Designing a minibinder against a Burkholderiales lysozyme inhibitor domain

A tryptophan on a beta strand, with a tyrosine and a phenylalanine nearby, gave this site its aromatic character. The target was a C-type lysozyme inhibitor domain-containing protein from Burkholderiales, possibly represented by just one domain, and the binder was a helical protein of 90 residues. All structures, and every gain, loss or lack of change described here, were computed rather than measured.

Target sequence: MAWVGAALWASQVHAATQMVTLSCAVAYMPERSTWVREVQIDWDRKTIRAVRIDGLAPYSYSVNPQGLSTAIDNERIQLDLNQAQWSSDFRGLASGRGRCDVVAPS

Starting binder: SQEELVKRAKYQLKQVDFLIRIVKTLLAMGNDQYDTMIKVIKDDIKALKNYLARVEDEEVKKQIRKHIKLLKKLLKEVKRARRRARRASQ

Here is the predicted structure of the unmutated complex.
Amino acid sequence: MAWVGAALWASQVHAATQMVTLSCAVAYMPERSTWVREVQIDWDRKTIRAVRIDGLAPYSYSVNPQGLSTAIDNERIQLDLNQAQWSSDFRGLASGRGRCDVVAPS
Amino acid sequence: SQEELVKRAKYQLKQVDFLIRIVKTLLAMGNDQYDTMIKVIKDDIKALKNYLARVEDEEVKKQIRKHIKLLKKLLKEVKRARRRARRASQ
Repeated sequence: MAWVGAALWASQVHAATQMVTLSCAVAYMPERSTWVREVQIDWDRKTIRAVRIDGLAPYSYSVNPQGLSTAIDNERIQLDLNQAQWSSDFRGLASGRGRCDVVAPS
Repeated sequence: SQEELVKRAKYQLKQVDFLIRIVKTLLAMGNDQYDTMIKVIKDDIKALKNYLARVEDEEVKKQIRKHIKLLKKLLKEVKRARRRARRASQ
């Protein structure tokens, strides 16, 4: 919740943006592997200005009140930014679920 | 730029490593999504071939060729599993 650029922590957003880095520990089923995924979000006082997944800009992303949805290569990703949760679908062959923690603003 | 292209190619190689593990796991479990597995494998081979034509870094090209070979081997494995499943259902 606090990461979502609550107006108070972004109160000095004189058009400045903050880079929030999330580290998501994602467990994939059914193959039962775990991967750490990195999400970088440039956030200003009211919008997400840029997203990177594992250092790469996705082809597109969309923002909704719960968070963001995006796709990169074989994976469709949903990030619940209020609950700091990752869910993803790998071409219908595997699903990823995980929790995200803020590691450091850059 | 070549730097960005290399970053994306390396990410695709990680995706391919993951796909290989997924498919092997699914086959071991008796999962019958053969047509989906085949399509994804073919799509990834195509993607890697596109990177191979564009990347200039020789070490990355070597890794791309290696992964294409691994995907082609996996594709044969899935096709064989599909044939066995079709015979068993007759």

The binder's first helix ran from the target's Leu56, past Trp35 and Phe90, to Pro30, while its second helix lay against the target's Arg91 and Leu93. Each round made substitutions in the best binder so far, called the reference, and was compared with it.

Round 1 put glutamate in place of Arg8, in the first helix, and the modelled interaction got weaker. The arginine had rested on the target's Leu56 and hydrogen-bonded to the backbone of Ala57. Glutamate, shorter and unable to donate that bond, held no lasting contact. The starting binder remained the reference.

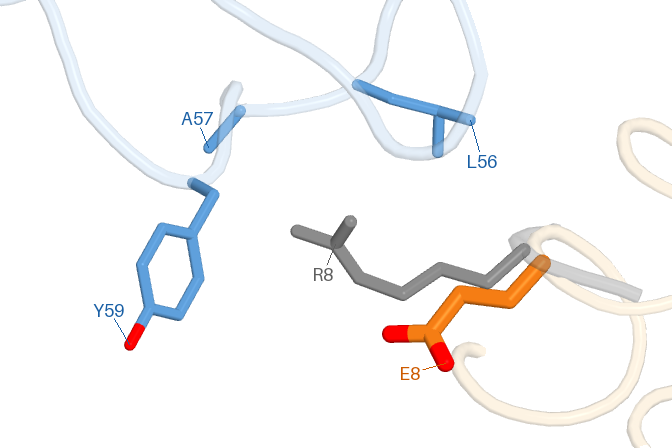
Glutamate in place of Arg8 near the target's Leu56, Ala57 and Tyr59, with the old side chain gray, the new one orange and target residues blue. These views use one predicted model apiece and draw its polar contacts as dashes; the text follows the consensus of the predictions, so the two can differ.

Round 2 combined valine in place of Thr25, in the first helix, with asparagine in place of Asp44, in the second, and the modelled interaction grew stronger. Both kept their partners, valine lying against the target's Glu31 and asparagine hydrogen-bonding to its Asn74. The binder's Gln15 gained a bond to the target's Ile72 backbone. Removing a negative charge near the target's Asp73 and Glu75 may have helped, but neither substitution was tested alone. This became the reference.

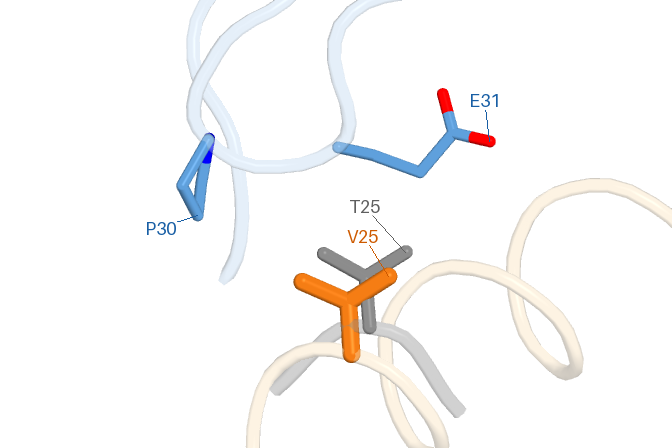
Valine in place of Thr25, beside the target's Pro30 and Glu31.

In round 3, valine in place of Tyr11 and threonine in place of Phe18, both in the first helix, made the modelled interaction much weaker. The tyrosine had hydrogen-bonded to the target's Arg37 and covered Asp54, Leu56 and Ile72, whereas valine reached only Leu56. The phenylalanine had spanned the target's Tyr28, Glu31, Trp35 and Phe90, of which threonine kept only Phe90. These short side chains probably left too much surface uncovered, and both were dropped.

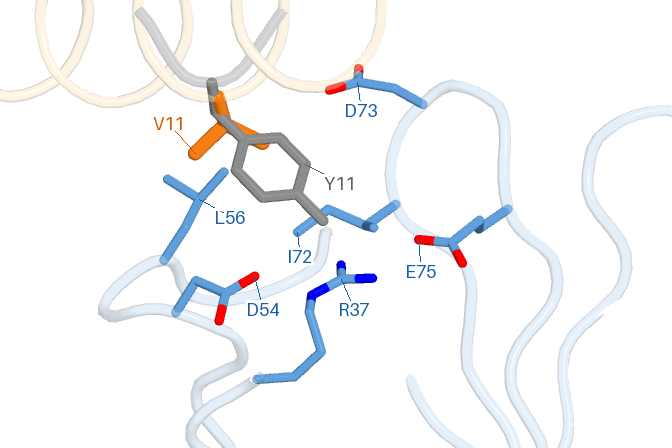
Valine in place of Tyr11, with the target's Arg37, Asp54, Leu56 and Ile72.

Round 4 brought tyrosine in place of Gln12, lysine in place of Arg21 and tyrosine in place of Val40, and the modelled interaction stayed about the same. In the first helix, Tyr12 still lay on the target's Asp73, and Lys21 touched its Glu31 without the former salt bridge. In the second, Tyr40 kept the target's Arg91 but lost Leu93. Gains and losses may have cancelled, and the reference stood.

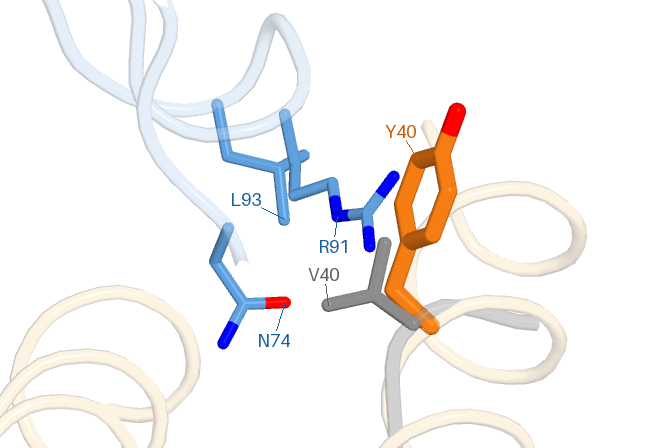
Tyrosine in place of Val40, near the target's Asn74, Arg91 and Leu93.

With methionine in place of Arg8, phenylalanine in place of Gln15 and asparagine in place of Arg21, round 5 weakened the modelled interaction sharply. Gln15, midway along the first helix, had hydrogen-bonded to the target's Ile72 backbone and to both backbone and side chain of Asn74. Phenylalanine added contact with the target's Trp35 but could not make those bonds. The bond to the target's Ala57 and the salt bridge to its Glu31 also went, so the cause could not be isolated. Nothing was kept.

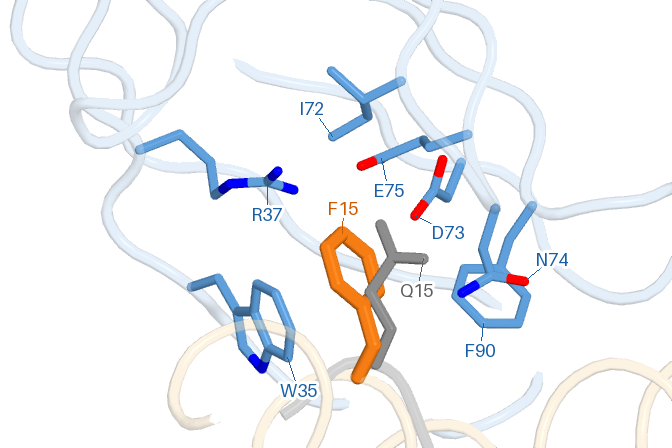
Phenylalanine in place of Gln15, among the target's Trp35, Ile72, Asn74 and Phe90.

Round 6 tried arginine in place of Thr36, in the second helix, with little effect on the modelled interaction. Arginine retained the contact with the target's Leu93, touched Gly92 and hydrogen-bonded to the Arg91 backbone. The binder's Gln33 meanwhile lost its bond to the Gly92 backbone, suggesting an even trade. Threonine stayed.

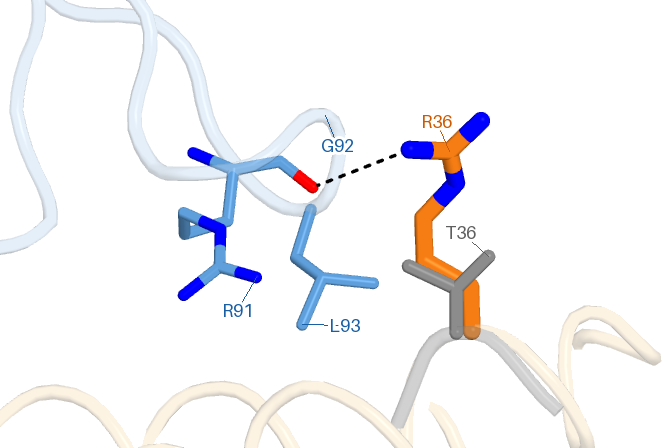
Arginine in place of Thr36, beside the target's Arg91, Gly92 and Leu93.

Round 7 introduced lysine in place of Gln15, methionine in place of Phe18 and glutamine in place of Lys39, and the modelled interaction became far weaker. Lysine formed a salt bridge with the target's Glu75, but sat near its positive Arg37 and gave up the glutamine's hydrogen bonds. Methionine still met the target's aromatic residues, and Gln39, in the second helix, removed a like-charge pairing with the target's Arg91. Position 15 therefore seemed the likeliest cause. The set was discarded.

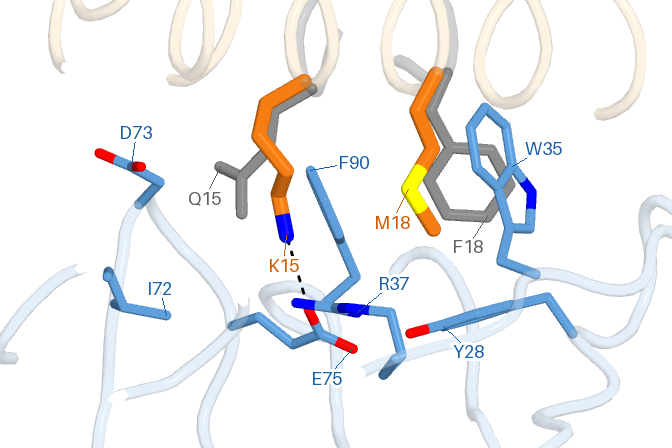
Lysine in place of Gln15 and methionine in place of Phe18, with the target's Tyr28, Trp35, Arg37, Glu75 and Phe90.

Leucine in place of Phe18 and glycine in place of Thr36 left the modelled interaction essentially unchanged in round 8. Leucine lost the target's Glu31 but still reached Tyr28, Trp35 and Phe90, suggesting that a ring was not required. Glycine gave up the target's Leu93 at no evident cost. Neither was carried forward.

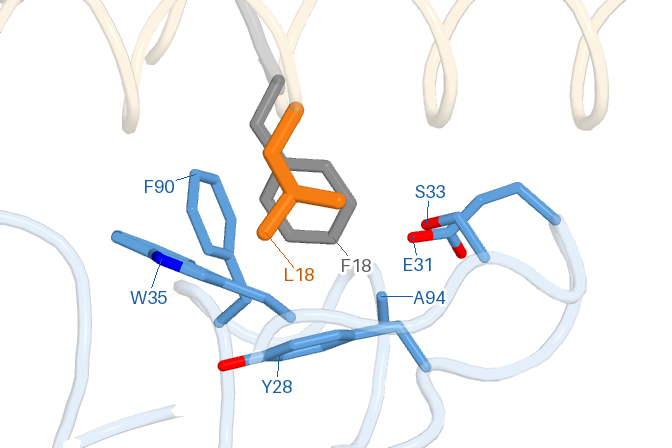
Leucine in place of Phe18, facing the target's Tyr28, Trp35 and Phe90.

Round 9 tested methionine in place of Arg8 by itself, and the modelled interaction weakened. Methionine only grazed the target's Leu56 and lacked the bond to the Ala57 backbone. Since both an acidic and a nonpolar replacement had lost ground, arginine's long reach and hydrogen-bond donors probably mattered. Arg8 was retained.

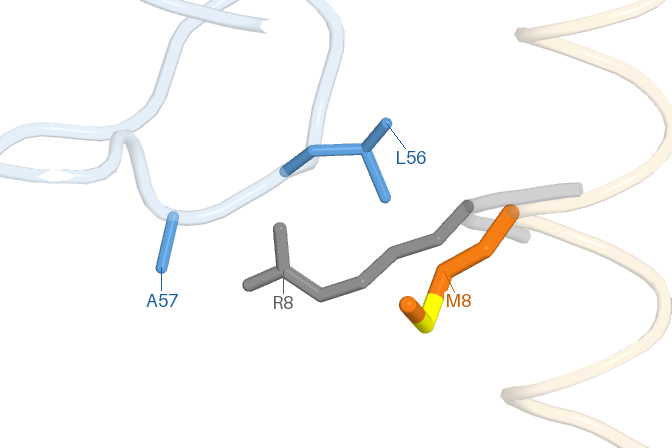
Methionine in place of Arg8, near the target's Leu56 and Ala57.

In round 10, arginine in place of Tyr11 with leucine in place of Phe18 gave a weaker modelled interaction. Arginine kept the target's Leu56 and Ile72 and formed a salt bridge with Asp73, but lost Asp54 and the hydrogen bond to Arg37. Leucine contacted the same residues as in round 8, where it had been tolerated, which pointed to the arginine. The reference did not change.

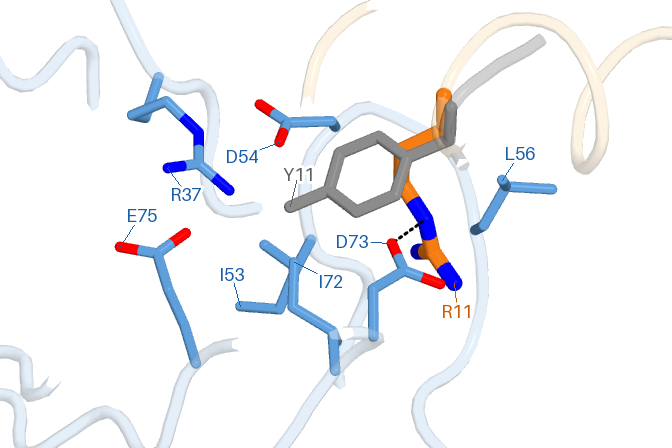
Arginine in place of Tyr11, with the target's Arg37, Asp54, Leu56, Ile72 and Asp73.

Round 11 used phenylalanine in place of Gln12 alone, and the modelled interaction got stronger. Both side chains lay against the target's Asp73, so the contacts did not explain the gain, although a broad, rigid ring may have covered that loop better. This design became the reference.

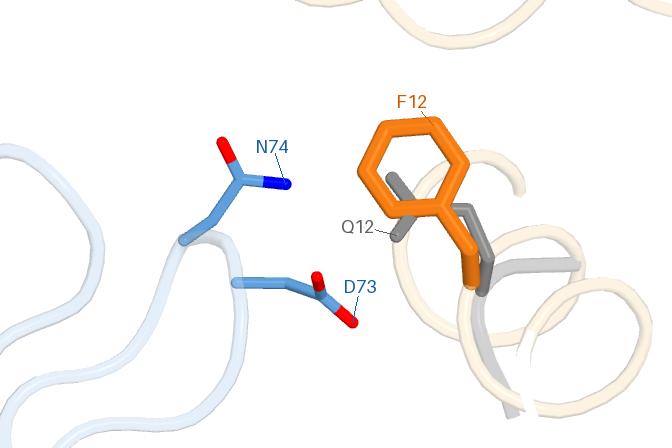
Phenylalanine in place of Gln12, beside the target's Asp73 and Asn74.

Histidine in place of Tyr11 and arginine in place of Ala88 made no appreciable difference to the modelled interaction in round 12. Histidine lost the target's Arg37 and Ile72, but stayed on Leu56 and hydrogen-bonded to Asp54, so a smaller polar ring appeared sufficient. Position 88, in the third helix, had no stable target contact before or after. Both were set aside.

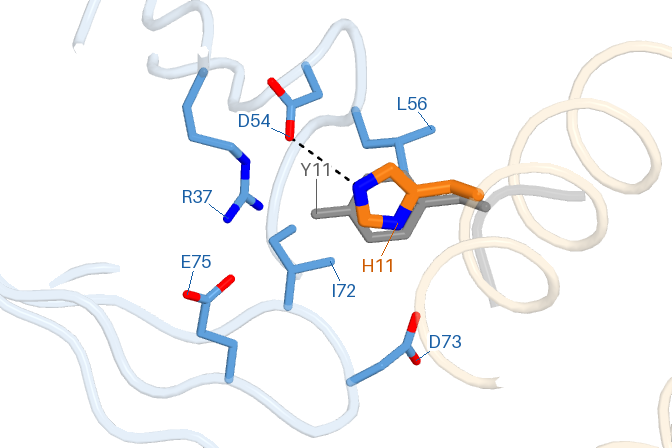
Histidine in place of Tyr11, with the target's Arg37, Asp54, Leu56 and Ile72.

Round 13 put glycine in place of Arg21, and the modelled interaction held steady. The salt bridge to the target's Glu31 vanished, leaving only a faint contact. That ion pair evidently contributed little, as is common where water competes for the charges. The reference kept its arginine.

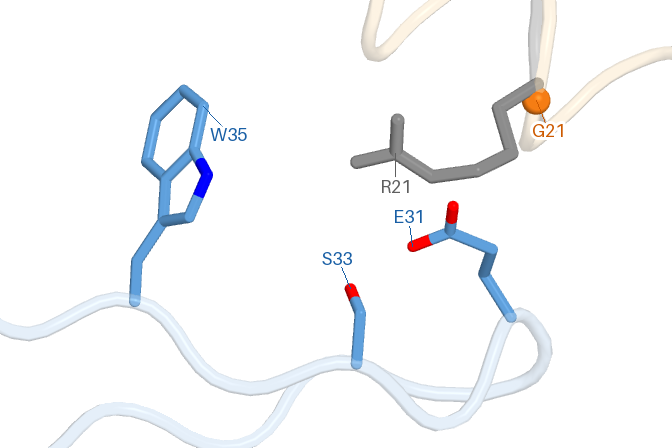
Glycine in place of Arg21, near the target's Glu31, Ser33 and Trp35.

In round 14, glutamate in place of Gln15 and methionine in place of Arg21 left the modelled interaction much weaker. Glutamate still bonded to the target's Asn74, but lost the Ile72 backbone and brought negative charge close to Asp73 and Glu75. Methionine touched the target's Glu31 without a salt bridge, a loss tolerated in round 13, so the glutamate was probably responsible. Neither was kept.

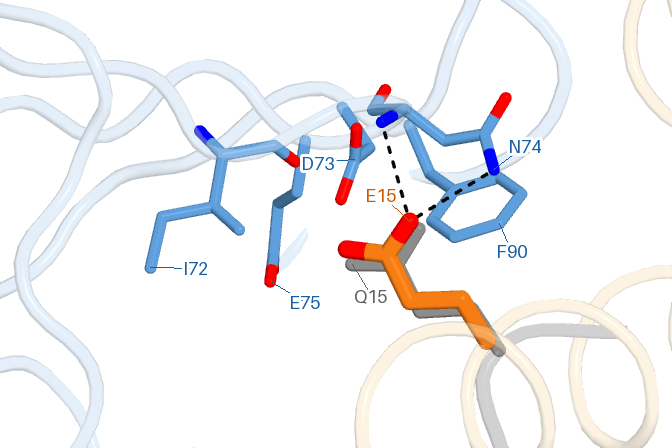
Glutamate in place of Gln15, among the target's Ile72, Asp73, Asn74 and Glu75.

Round 15 joined histidine in place of Tyr11, leucine in place of Phe18 and glutamine in place of Met29, and the modelled interaction strengthened. Histidine again bonded to the target's Asp54 and touched Leu56, while leucine met Tyr28 and Phe90. Both also reached the target's Trp35, as did the binder's Lys14 and Gln15. At the end of the first helix, Gln29 only brushed the target's Pro30, where methionine had rested, and the binder's Val25 gained contact there. The smaller side chains may have let the helix settle onto the tryptophan, though no single substitution could be credited. All three entered the reference.

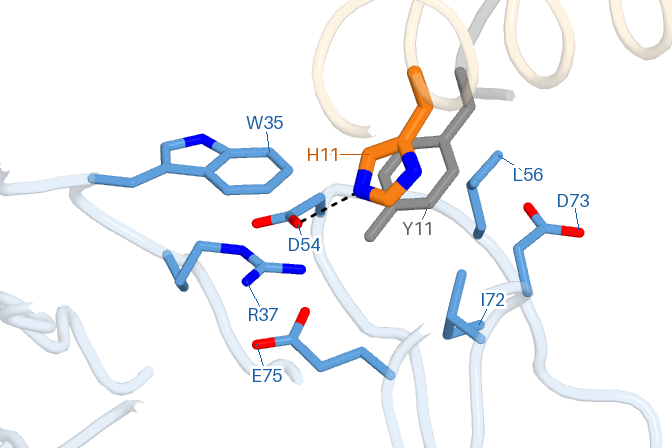
Histidine in place of Tyr11, with the target's Trp35, Asp54 and Leu56.

Round 16 had aspartate in place of Lys7, glutamine in place of Leu18 and glutamate in place of Thr36, and the modelled interaction was much as before. Asp7, early in the first helix, removed a like-charge pairing with the target's Arg52 but lost a bond to the Gly55 backbone and most contact with Leu56. Gln18 kept the target's Tyr28 and Phe90, exchanging Trp35 for a hydrogen bond to Glu31. Glu36 scarcely reached the target's Leu93. These effects may have balanced, and the reference stood.

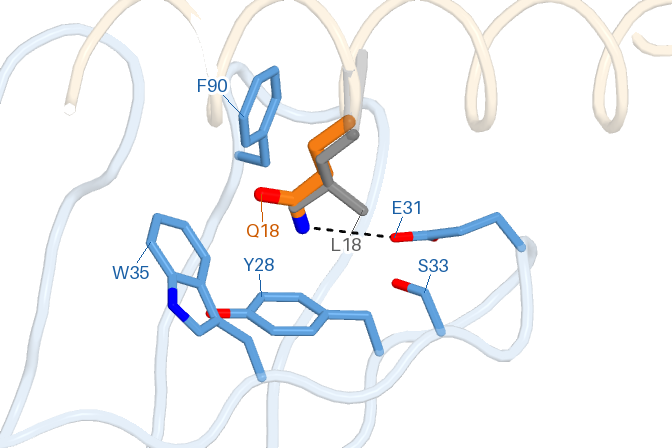
Glutamine in place of Leu18, with the target's Tyr28, Glu31, Trp35 and Phe90.

Round 17 combined alanine in place of Leu18, tyrosine in place of Leu19 and leucine in place of Val40, and the modelled interaction got far weaker. Alanine had no lasting target contact, and the binder's His11 and Gln15 came away from the target's Trp35. Tyr19 stayed on the target's Phe90 and bonded to the Asn74 backbone, while Gln15 lost its bond to that residue's side chain. Leu40 kept valine's partners. Uncovering the aromatic patch and crowding Gln15 were both plausible causes, and the set was dropped.

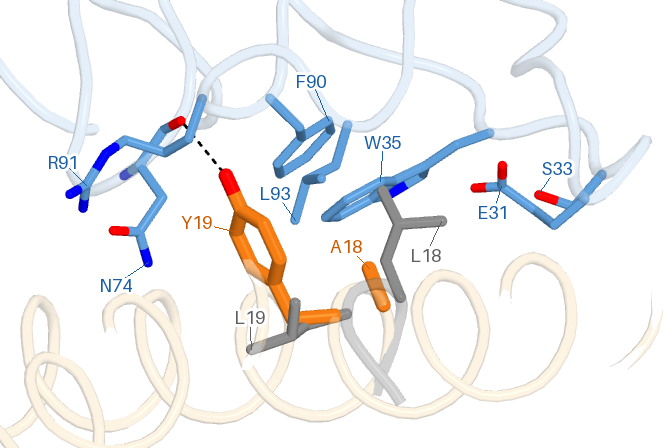
Alanine in place of Leu18 and tyrosine in place of Leu19, near the target's Trp35, Asn74 and Phe90.

The best design was that of round 15, whose modelled interaction was far stronger than the starting binder's and whose interface was predicted with confidence. It carried His11, Phe12, Leu18, Val25, Gln29 and Asn44.

Final binder: SQEELVKRAKHFLKQVDLLIRIVKVLLAQGNDQYDTMIKVIKDNIKALKNYLARVEDEEVKKQIRKHIKLLKKLLKEVKRARRRARRASQ

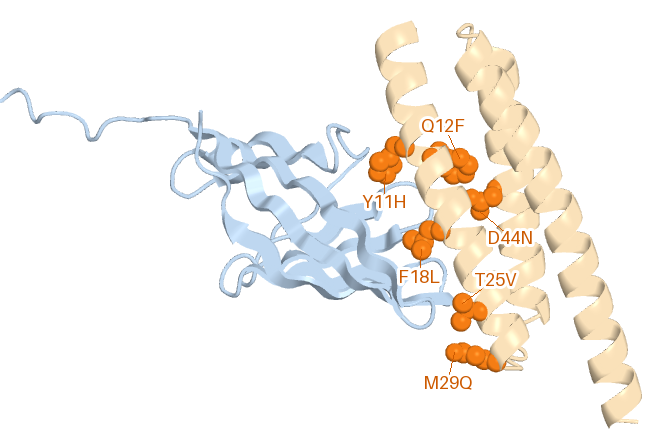
The whole final complex, with the target pale blue, the binder pale orange and side chains that differ from the start as orange spheres.

The predictions favored an interface carried mainly by the binder's first helix. They preferred arginine at position 8 for the target's Ala57 backbone, a polar ring at 11 beside its Asp54 and Leu56, and phenylalanine at 12 over its Asp73. At 15 they favored neutral glutamine, bonded to the target's Ile72 and Asn74. Position 18 needed enough length to reach the target's aromatic patch, with leucine serving in the best design. The binder's Ile22 and Leu26 supplied nonpolar contact with the target's Leu93 but were never varied, while positions 21 and 36 were tolerant. The choices to avoid, inferred mostly from combined substitutions, were glutamate or methionine at 8, valine or arginine at 11, a charge or an aromatic ring at 15, and short side chains at 18.